# A nanobody against an Escherichia phage-associated protein

The target is an ECs1072 family phage-associated protein from Escherichia.

Target sequence: MSGNIYTLYKSHCENVGKYRGIEISGVVSSVEISKVESRATLLTLLDLVLHEHRKKFGTPYNQLNGKKALVHLILMKHHWMPKQINEMKFDELLLSIQDELTLDKISVTARLSRLEITNSSL

Starting nanobody, numbered sequentially along its chain: QVQLVESGGGLVQAEGSLRLSCLVSGDILGLYSLGWYRQAPGKQREFVARIGFAGFTNYADSVRGRFTISKDNSKKTLYLQMGSLQPEDTAVYYCRLDLNGAYWGQGTQVTVSS

Predicted complex (target, then binder):
Amino acid sequence: MSGNIYTLYKSHCENVGKYRGIEISGVVSSVEISKVESRATLLTLLDLVLHEHRKKFGTPYNQLNGKKALVHLILMKHHWMPKQINEMKFDELLLSIQDELTLDKISVTARLSRLEITNSSL
Amino acid sequence: QVQLVESGGGLVQAEGSLRLSCLVSGDILGLYSLGWYRQAPGKQREFVARIGFAGFTNYADSVRGRFTISKDNSKKTLYLQMGSLQPEDTAVYYCRLDLNGAYWGQGTQVTVSS
Repeated sequence: MSGNIYTLYKSHCENVGKYRGIEISGVVSSVEISKVESRATLLTLLDLVLHEHRKKFGTPYNQLNGKKALVHLILMKHHWMPKQINEMKFDELLLSIQDELTLDKISVTARLSRLEITNSSL
Repeated sequence: QVQLVESGGGLVQAEGSLRLSCLVSGDILGLYSLGWYRQAPGKQREFVARIGFAGFTNYADSVRGRFTISKDNSKKTLYLQMGSLQPEDTAVYYCRLDLNGAYWGQGTQVTVSS
């Protein structure tokens, strides 16, 4: 994964807003914006966690592309069978790794190597 | 340590304009949002405006169309452009940063005279 965290988060906000039928350009109600931003934050953290996981456990023969990184992370964490993991709904998968979805858990290397808070950051 | 310092408050005539600034300092990594709140004497602190990490904005109904929130990331500064000011806008205005908790500035006084 490449790109900055601003671009990644913005993309998630836009996609979540579109999926929920919420216009995120301009003024949005505080309740609706909170829901969009909370979900976008969760998805951004997932991308960061999976990026780090691919770097640590990916091999030339299996780089854990796409959903494979998530399945492998859950397999290593919970030792559930891959078939069970693949049959779970996405929100169930996120719940199963909720404790991994924090910036405190992301390695310094993942934060330093590409996910700068953009040149537009404060 | 995140520090927020407001400035730009003062006395202004009704229908006038004022621009508040909030300098954000410290090492900040994360998906934070920034906002303005205000507290008039004898009232609870109330939401005024916010700008998310991705740049979209939200306003209290009482200020919509009159106030504009913005940020300048290169200067690490949050702004609130206040127009068409009324005596009811008189309050202490606070800058807020939201990350894994809330950070608050000390506030800046805005007084709107008739």

The structures and outcomes here all come from computer prediction, and none is measured in an assay.

## The binder's CDR1 and CDR2 loops

What happens when L29G removes a side chain from CDR1? The result is a predicted loss, and the starting design remains the parent sequence. Glycine gives up a hydrophobic group and adds flexibility, but neither design is placed reliably on the target, so contacts cannot explain the difference.

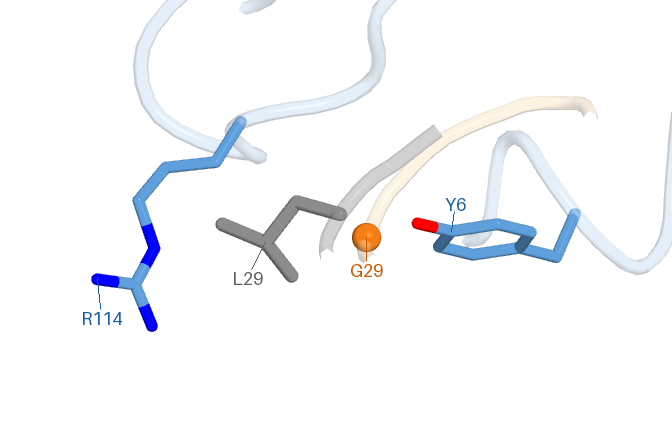
L29G near target Y6 and R114, with the old binder overlaid on the new pose, the old side chain gray, the new one orange and target residues blue. In every panel, a dashed line is a polar contact in that particular model; the discussion ignores those that don't recur across predictions.

How do G30L and L34M in CDR1 fare together with T57P in CDR2? They are predicted to be harmful. Replacing a glycine and introducing a proline both restrict the backbone, though with the binding position still uncertain, no single change can be blamed.

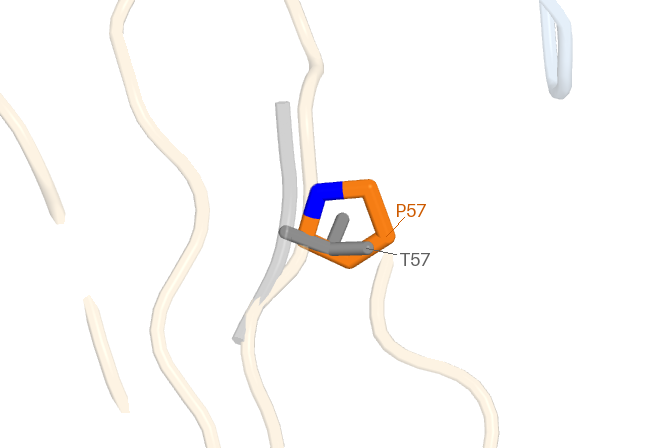
T57P, with the two binders overlaid and no target residue near enough to draw.

What about G30W, L34V and T57A at the same positions? This mutant is predicted to destabilize the complex. It adds a large ring and shortens two side chains, with no dependable interface to show which matters.

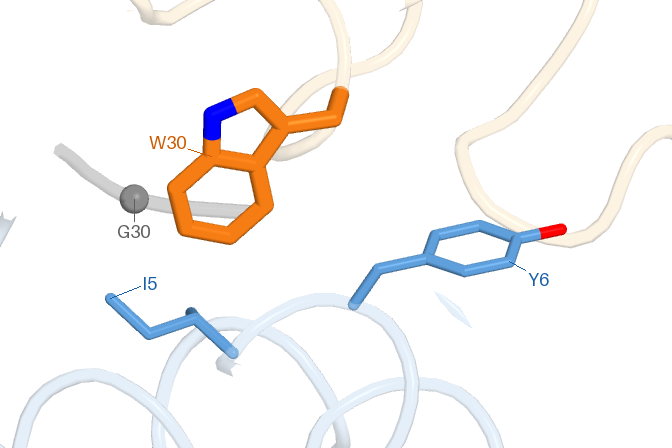
G30W near target I5 and Y6, with the two binders overlaid.

Suppose CDR1 takes G30M and L31I while CDR2 takes Y59L? A predicted loss follows, again with an unresolved binding position. All three mutants that replace the binder's G30 do worse, but each carries other changes, so a need for glycine is unproven.

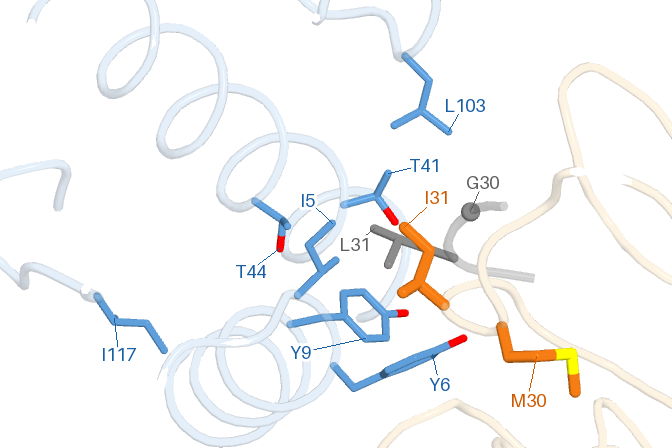
L31I and G30M amid target I5, Y6, Y9, T41, T44 and L103.

## Binder positions 31 and 54 and their neighbours

What does L31G do alone in CDR1? It is predicted to be harmful. The leucine may offer useful hydrophobic surface, although neither model is trustworthy enough to say where.

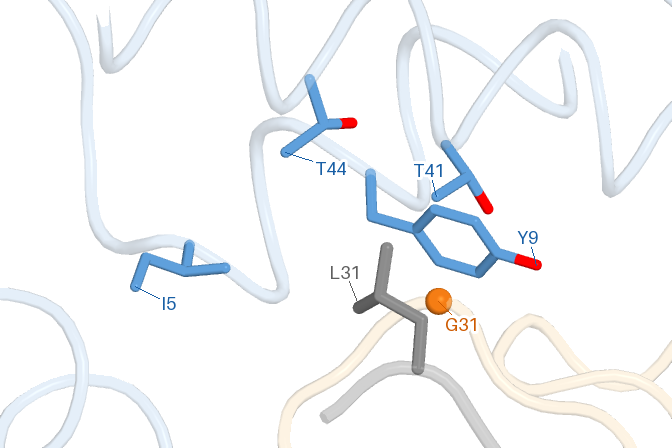
L31G near target I5, Y9, T41 and T44.

And A54V, which adds two methyl groups in CDR2? Here the prediction is a loss. A branched side chain needs more room than alanine, but the placement is too doubtful to establish crowding.

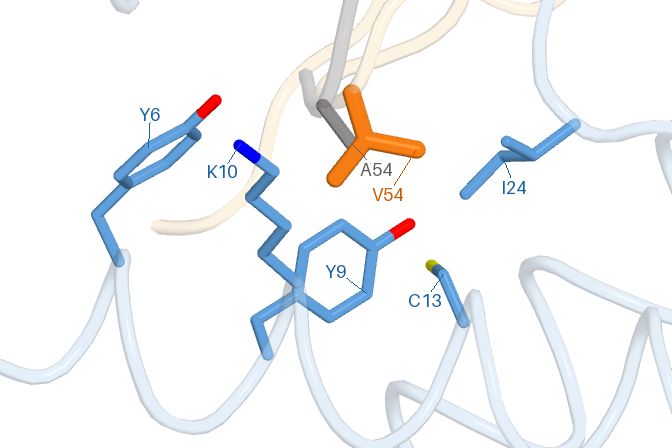
A54V near target Y6, Y9, K10, C13 and I24.

How does the complex respond to L31H in CDR1 with G52Y and F56G in CDR2? The combination is predicted to destabilize it. Two positions gain rings and one loses a ring, and no reliable contacts emerge to separate their effects.

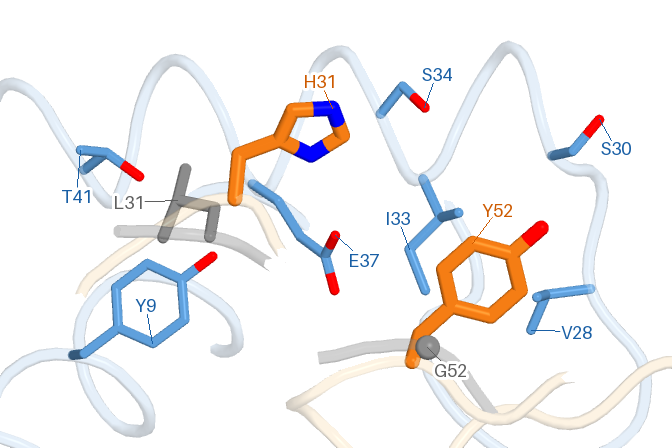
L31H and G52Y near target Y9, I33, E37 and T41, with the two binders overlaid.

What does L31F do in CDR1? It gives a predicted gain and becomes the parent sequence. Where the leucine design had no settled position, the binder's F31 now nestles against target I5, Y9, T41, T44 and L103, all in helices. A broad, flat, nonpolar ring probably fills this largely hydrophobic patch better than leucine can.

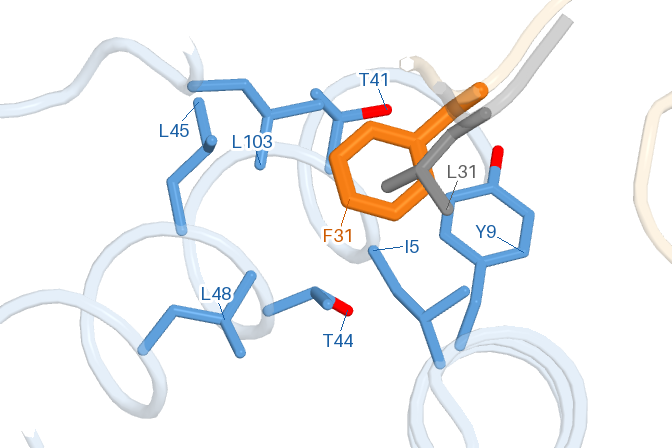
L31F among target I5, Y9, T41, T44, L45, L48 and L103.

With that ring in place, what comes of A54P in CDR2? The predicted loss is large. The binder's A54 lies against target Y9, K10 and C13, whereas the proline mutant cannot be placed with confidence. Together with the valine result, this suggests a snug site, and proline may also distort the loop.

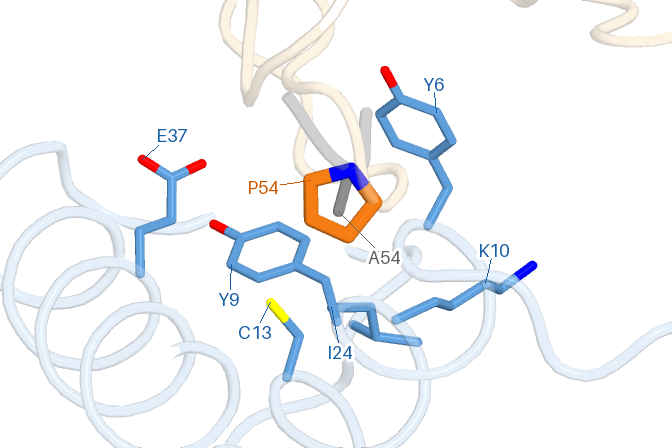
A54P near target Y6, Y9, K10 and C13.

How does F31V in CDR1 compare? It is predicted to be very harmful. The ring's contacts with target I5, Y9, T41, T44 and L103 give way to an uncertain placement. Valine is hydrophobic too, so size and shape appear to matter as much as oiliness.

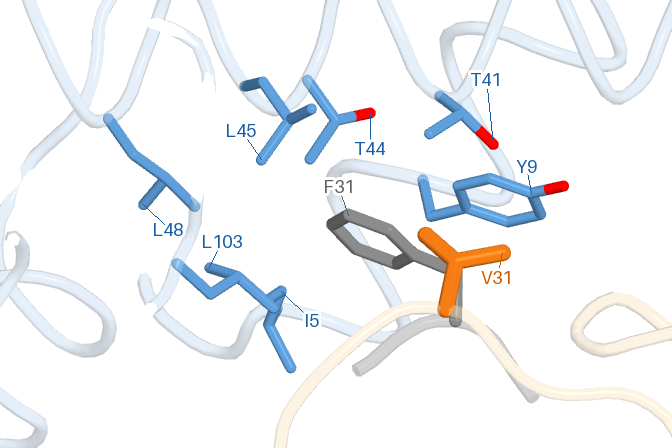
F31V overlaid on the parent's pose, among target I5, Y9, T41, T44 and L103.

What if L29G and F31I in CDR1 join A54T in CDR2? The mutant is predicted to destabilize the complex severely, leaving no clear binding arrangement. In the parent sequence, binder L29 rests on target R111, F31 fills the hydrophobic patch, and A54 meets target Y9, K10 and C13. Losing the ring could be enough, but all three sites change together.

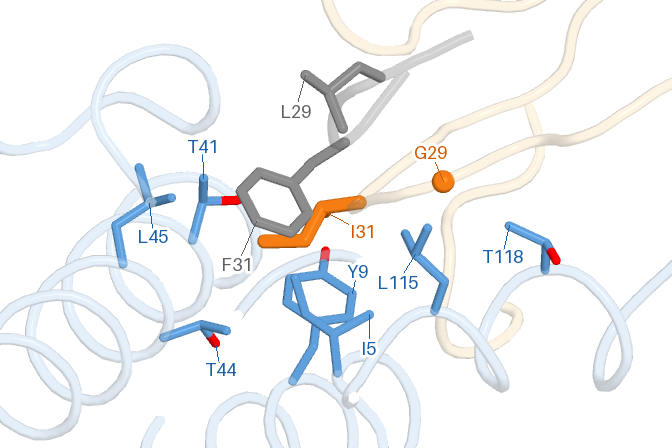
F31I and L29G near target I5, Y9, T41, T44, L45 and L115.

## The binder's CDR2 and CDR3 loops

What follows from R50S, F56H and N58R, all in CDR2? A large predicted loss, with no reliable pose remaining. Beforehand, binder R50 forms a salt bridge with target E37, F56 lies across target C13, I24, I33, V36 and E37, and N58 meets target S30. Serine cannot supply the charge, histidine is more polar than phenylalanine, and arginine needs more room than asparagine. Any of these could contribute.

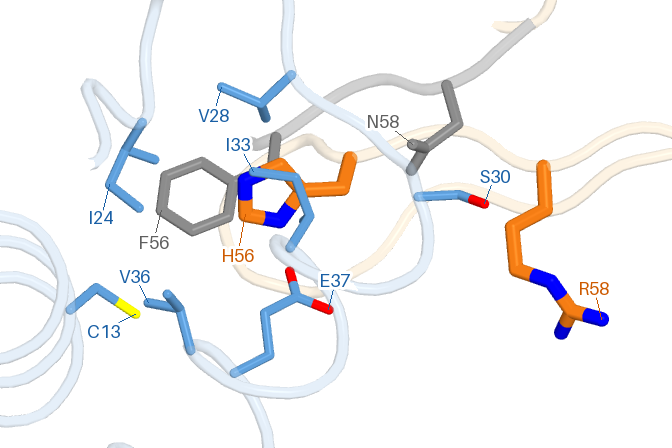
F56H and N58R near target C13, I24, S30, I33, V36 and E37.

What about F56Y and N58A in CDR2, with N100R in CDR3? These bring a large predicted gain, and all three enter the parent sequence. The binder's Y56 keeps target C13, I24 and I33, while exchanging V36 and E37 for K10. Its A58 still touches target S30. Binder N100 had no consistent partner, but the long, positive R100 forms a salt bridge with target D104.

Elsewhere, binder F47 reaches target S30, binder R50 reaches target I33, and binder A54 trades its contact with target C13 for a backbone hydrogen bond to target Y6. The interface seems to resettle, and this mutant alone cannot divide the credit.

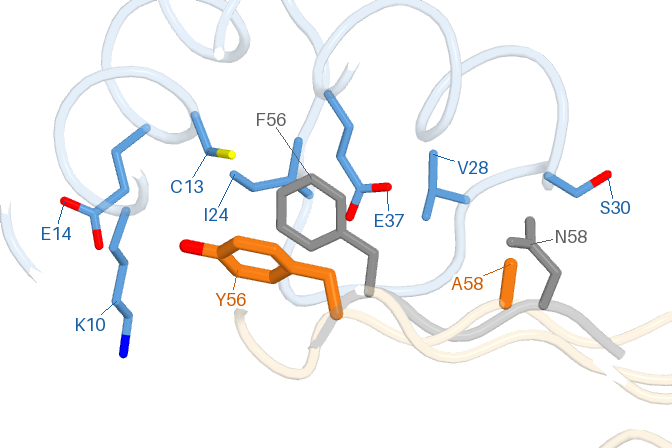
F56Y and N58A near target K10, C13, E14, I24, S30 and E37.

How does G52R in CDR2 fare? It is predicted to be strongly harmful. The binder's G52 only grazes target E37, and the arginine mutant has no dependable placement. Opposite charges might seem a good match, but there may be no room for so long a side chain.

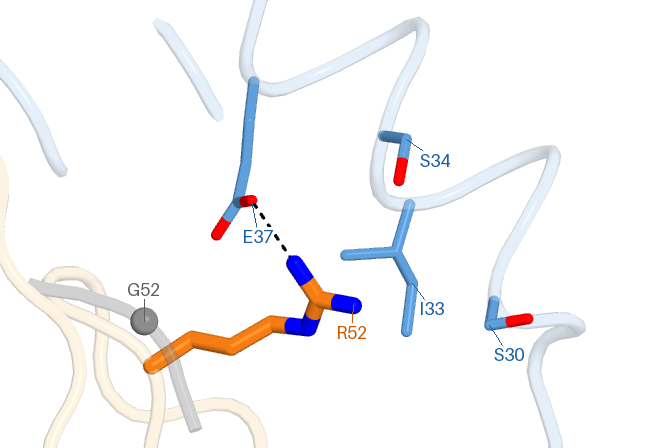
G52R near target S30, I33, S34 and E37.

Where do T57D in CDR2 and L99N and R100F in CDR3 lead? To a large predicted loss and an unsettled complex. In the parent sequence, binder T57 just brushes target V28, L99 has no lasting contact, and R100 pairs with target D104. Phenylalanine cannot make that salt bridge, a plausible cause, though the other changes could disturb the loops.

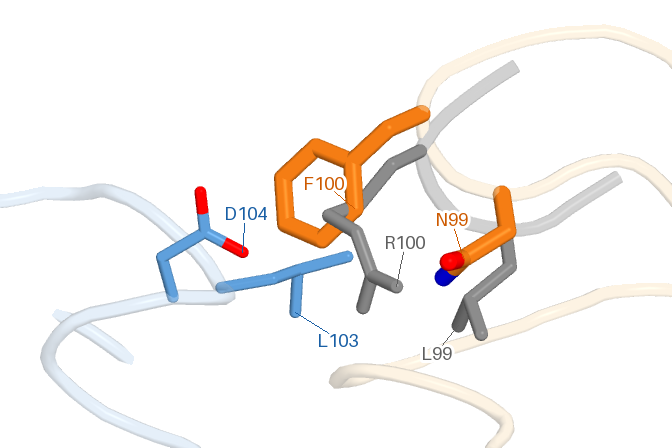
R100F and L99N overlaid on the parent's pose, near target L103 and D104.

What does G52N do in CDR2? It is predicted to destabilize the complex greatly. The glycine's faint contact with target E37 gives way to an unreliable pose. Since a modest neutral residue fares badly just as arginine does, the position probably needs glycine's tiny size or backbone freedom.

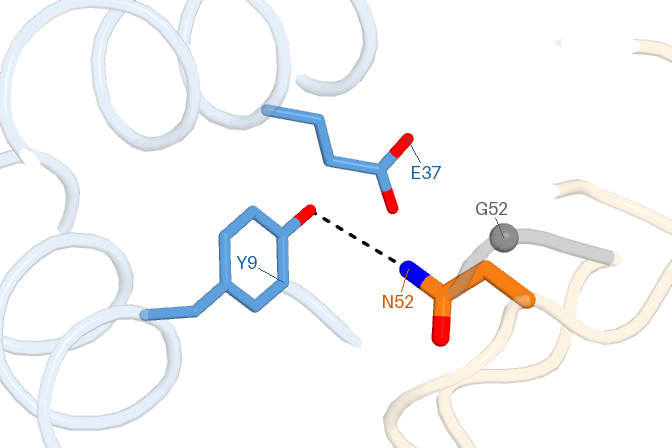
G52N near target Y9 and E37.

What happens when Y56F removes a hydroxyl from CDR2? The prediction is a loss. The ring keeps target C13, I24 and I33 and regains V36, but lets go of K10, while binder R50 loses target I33. This isolates a benefit of tyrosine in the current parent sequence. Its hydroxyl may suit the polar edge near target K10, although no hydrogen bond is established.

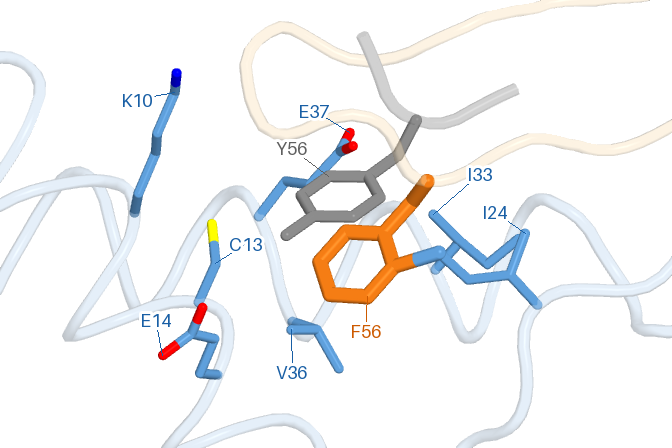
Y56F among target K10, C13, I24, I33, V36 and E37.

## Side chains across CDR1 and CDR2

What is the effect of D27S, which removes a negative charge from CDR1? It is predicted to be harmless, with no clear gain, so the parent sequence keeps D27. Neither side chain holds a steady contact with the target, which probably explains the indifference.

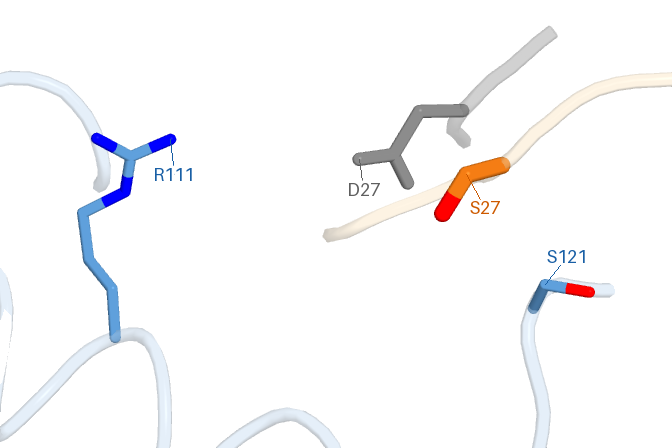
D27S near target R111 and S121.

How do F31G in CDR1 and F53R and Y56V in CDR2 act together? They produce a large predicted loss, and the binder's position becomes uncertain. In the parent sequence, binder F31 sits against target I5, Y9, T41, T44, L45 and L103, binder F53 against target Y6 and Y9, and binder Y56 against target K10, C13, I24 and I33. Removing three rings likely strips away much of the buried surface, though their separate shares are unknown.

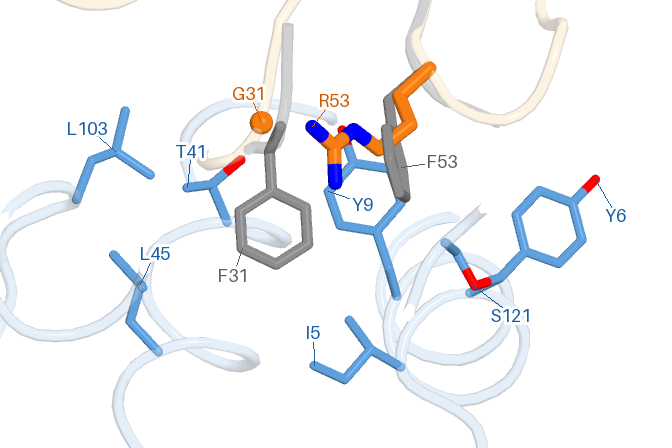
F53R and F31G overlaid on the parent's pose, near target I5, Y6, Y9, T41, L45 and L103.

## The interface as a whole

The best design carries L31F, F56Y, N58A and N100R. It shows a large predicted gain over the start, and its interface is modelled with moderate confidence.

Final nanobody: QVQLVESGGGLVQAEGSLRLSCLVSGDILGFYSLGWYRQAPGKQREFVARIGFAGYTAYADSVRGRFTISKDNSKKTLYLQMGSLQPEDTAVYYCRLDLRGAYWGQGTQVTVSS

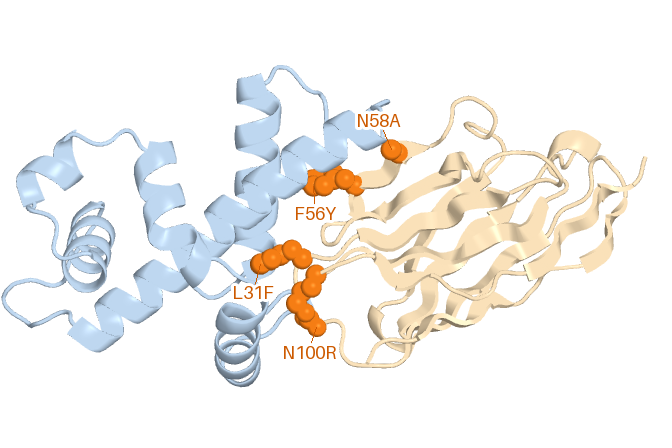
The whole final complex, with the target pale blue, the binder pale orange and side chains that differ from the start as orange spheres.

So what does this target want from a binder? The predictions favor aromatic rings against its helices. Phenylalanine at binder position 31 covers the hydrophobic patch around target I5, Y9 and L103, and tyrosine at 56 spans target K10, C13, I24 and I33. Single changes support both. Binder F53 adds a ring against target Y6 and Y9, though it is never changed alone.

The favored design also pairs binder R50 with target E37 and binder R100 with target D104, although neither salt bridge is tested in isolation. Further contacts join binder L29 to target R111, binder F47 and A58 to target S30, and the binder's framework R64 to target V27.

Among the rings, the predictions favor small residues, with glycine at binder position 52 and alanine at 54. They argue against shrinking the ring at 31, dropping the hydroxyl at 56, putting valine or proline at 54, or adding a side chain at 52, even one whose charge complements the target.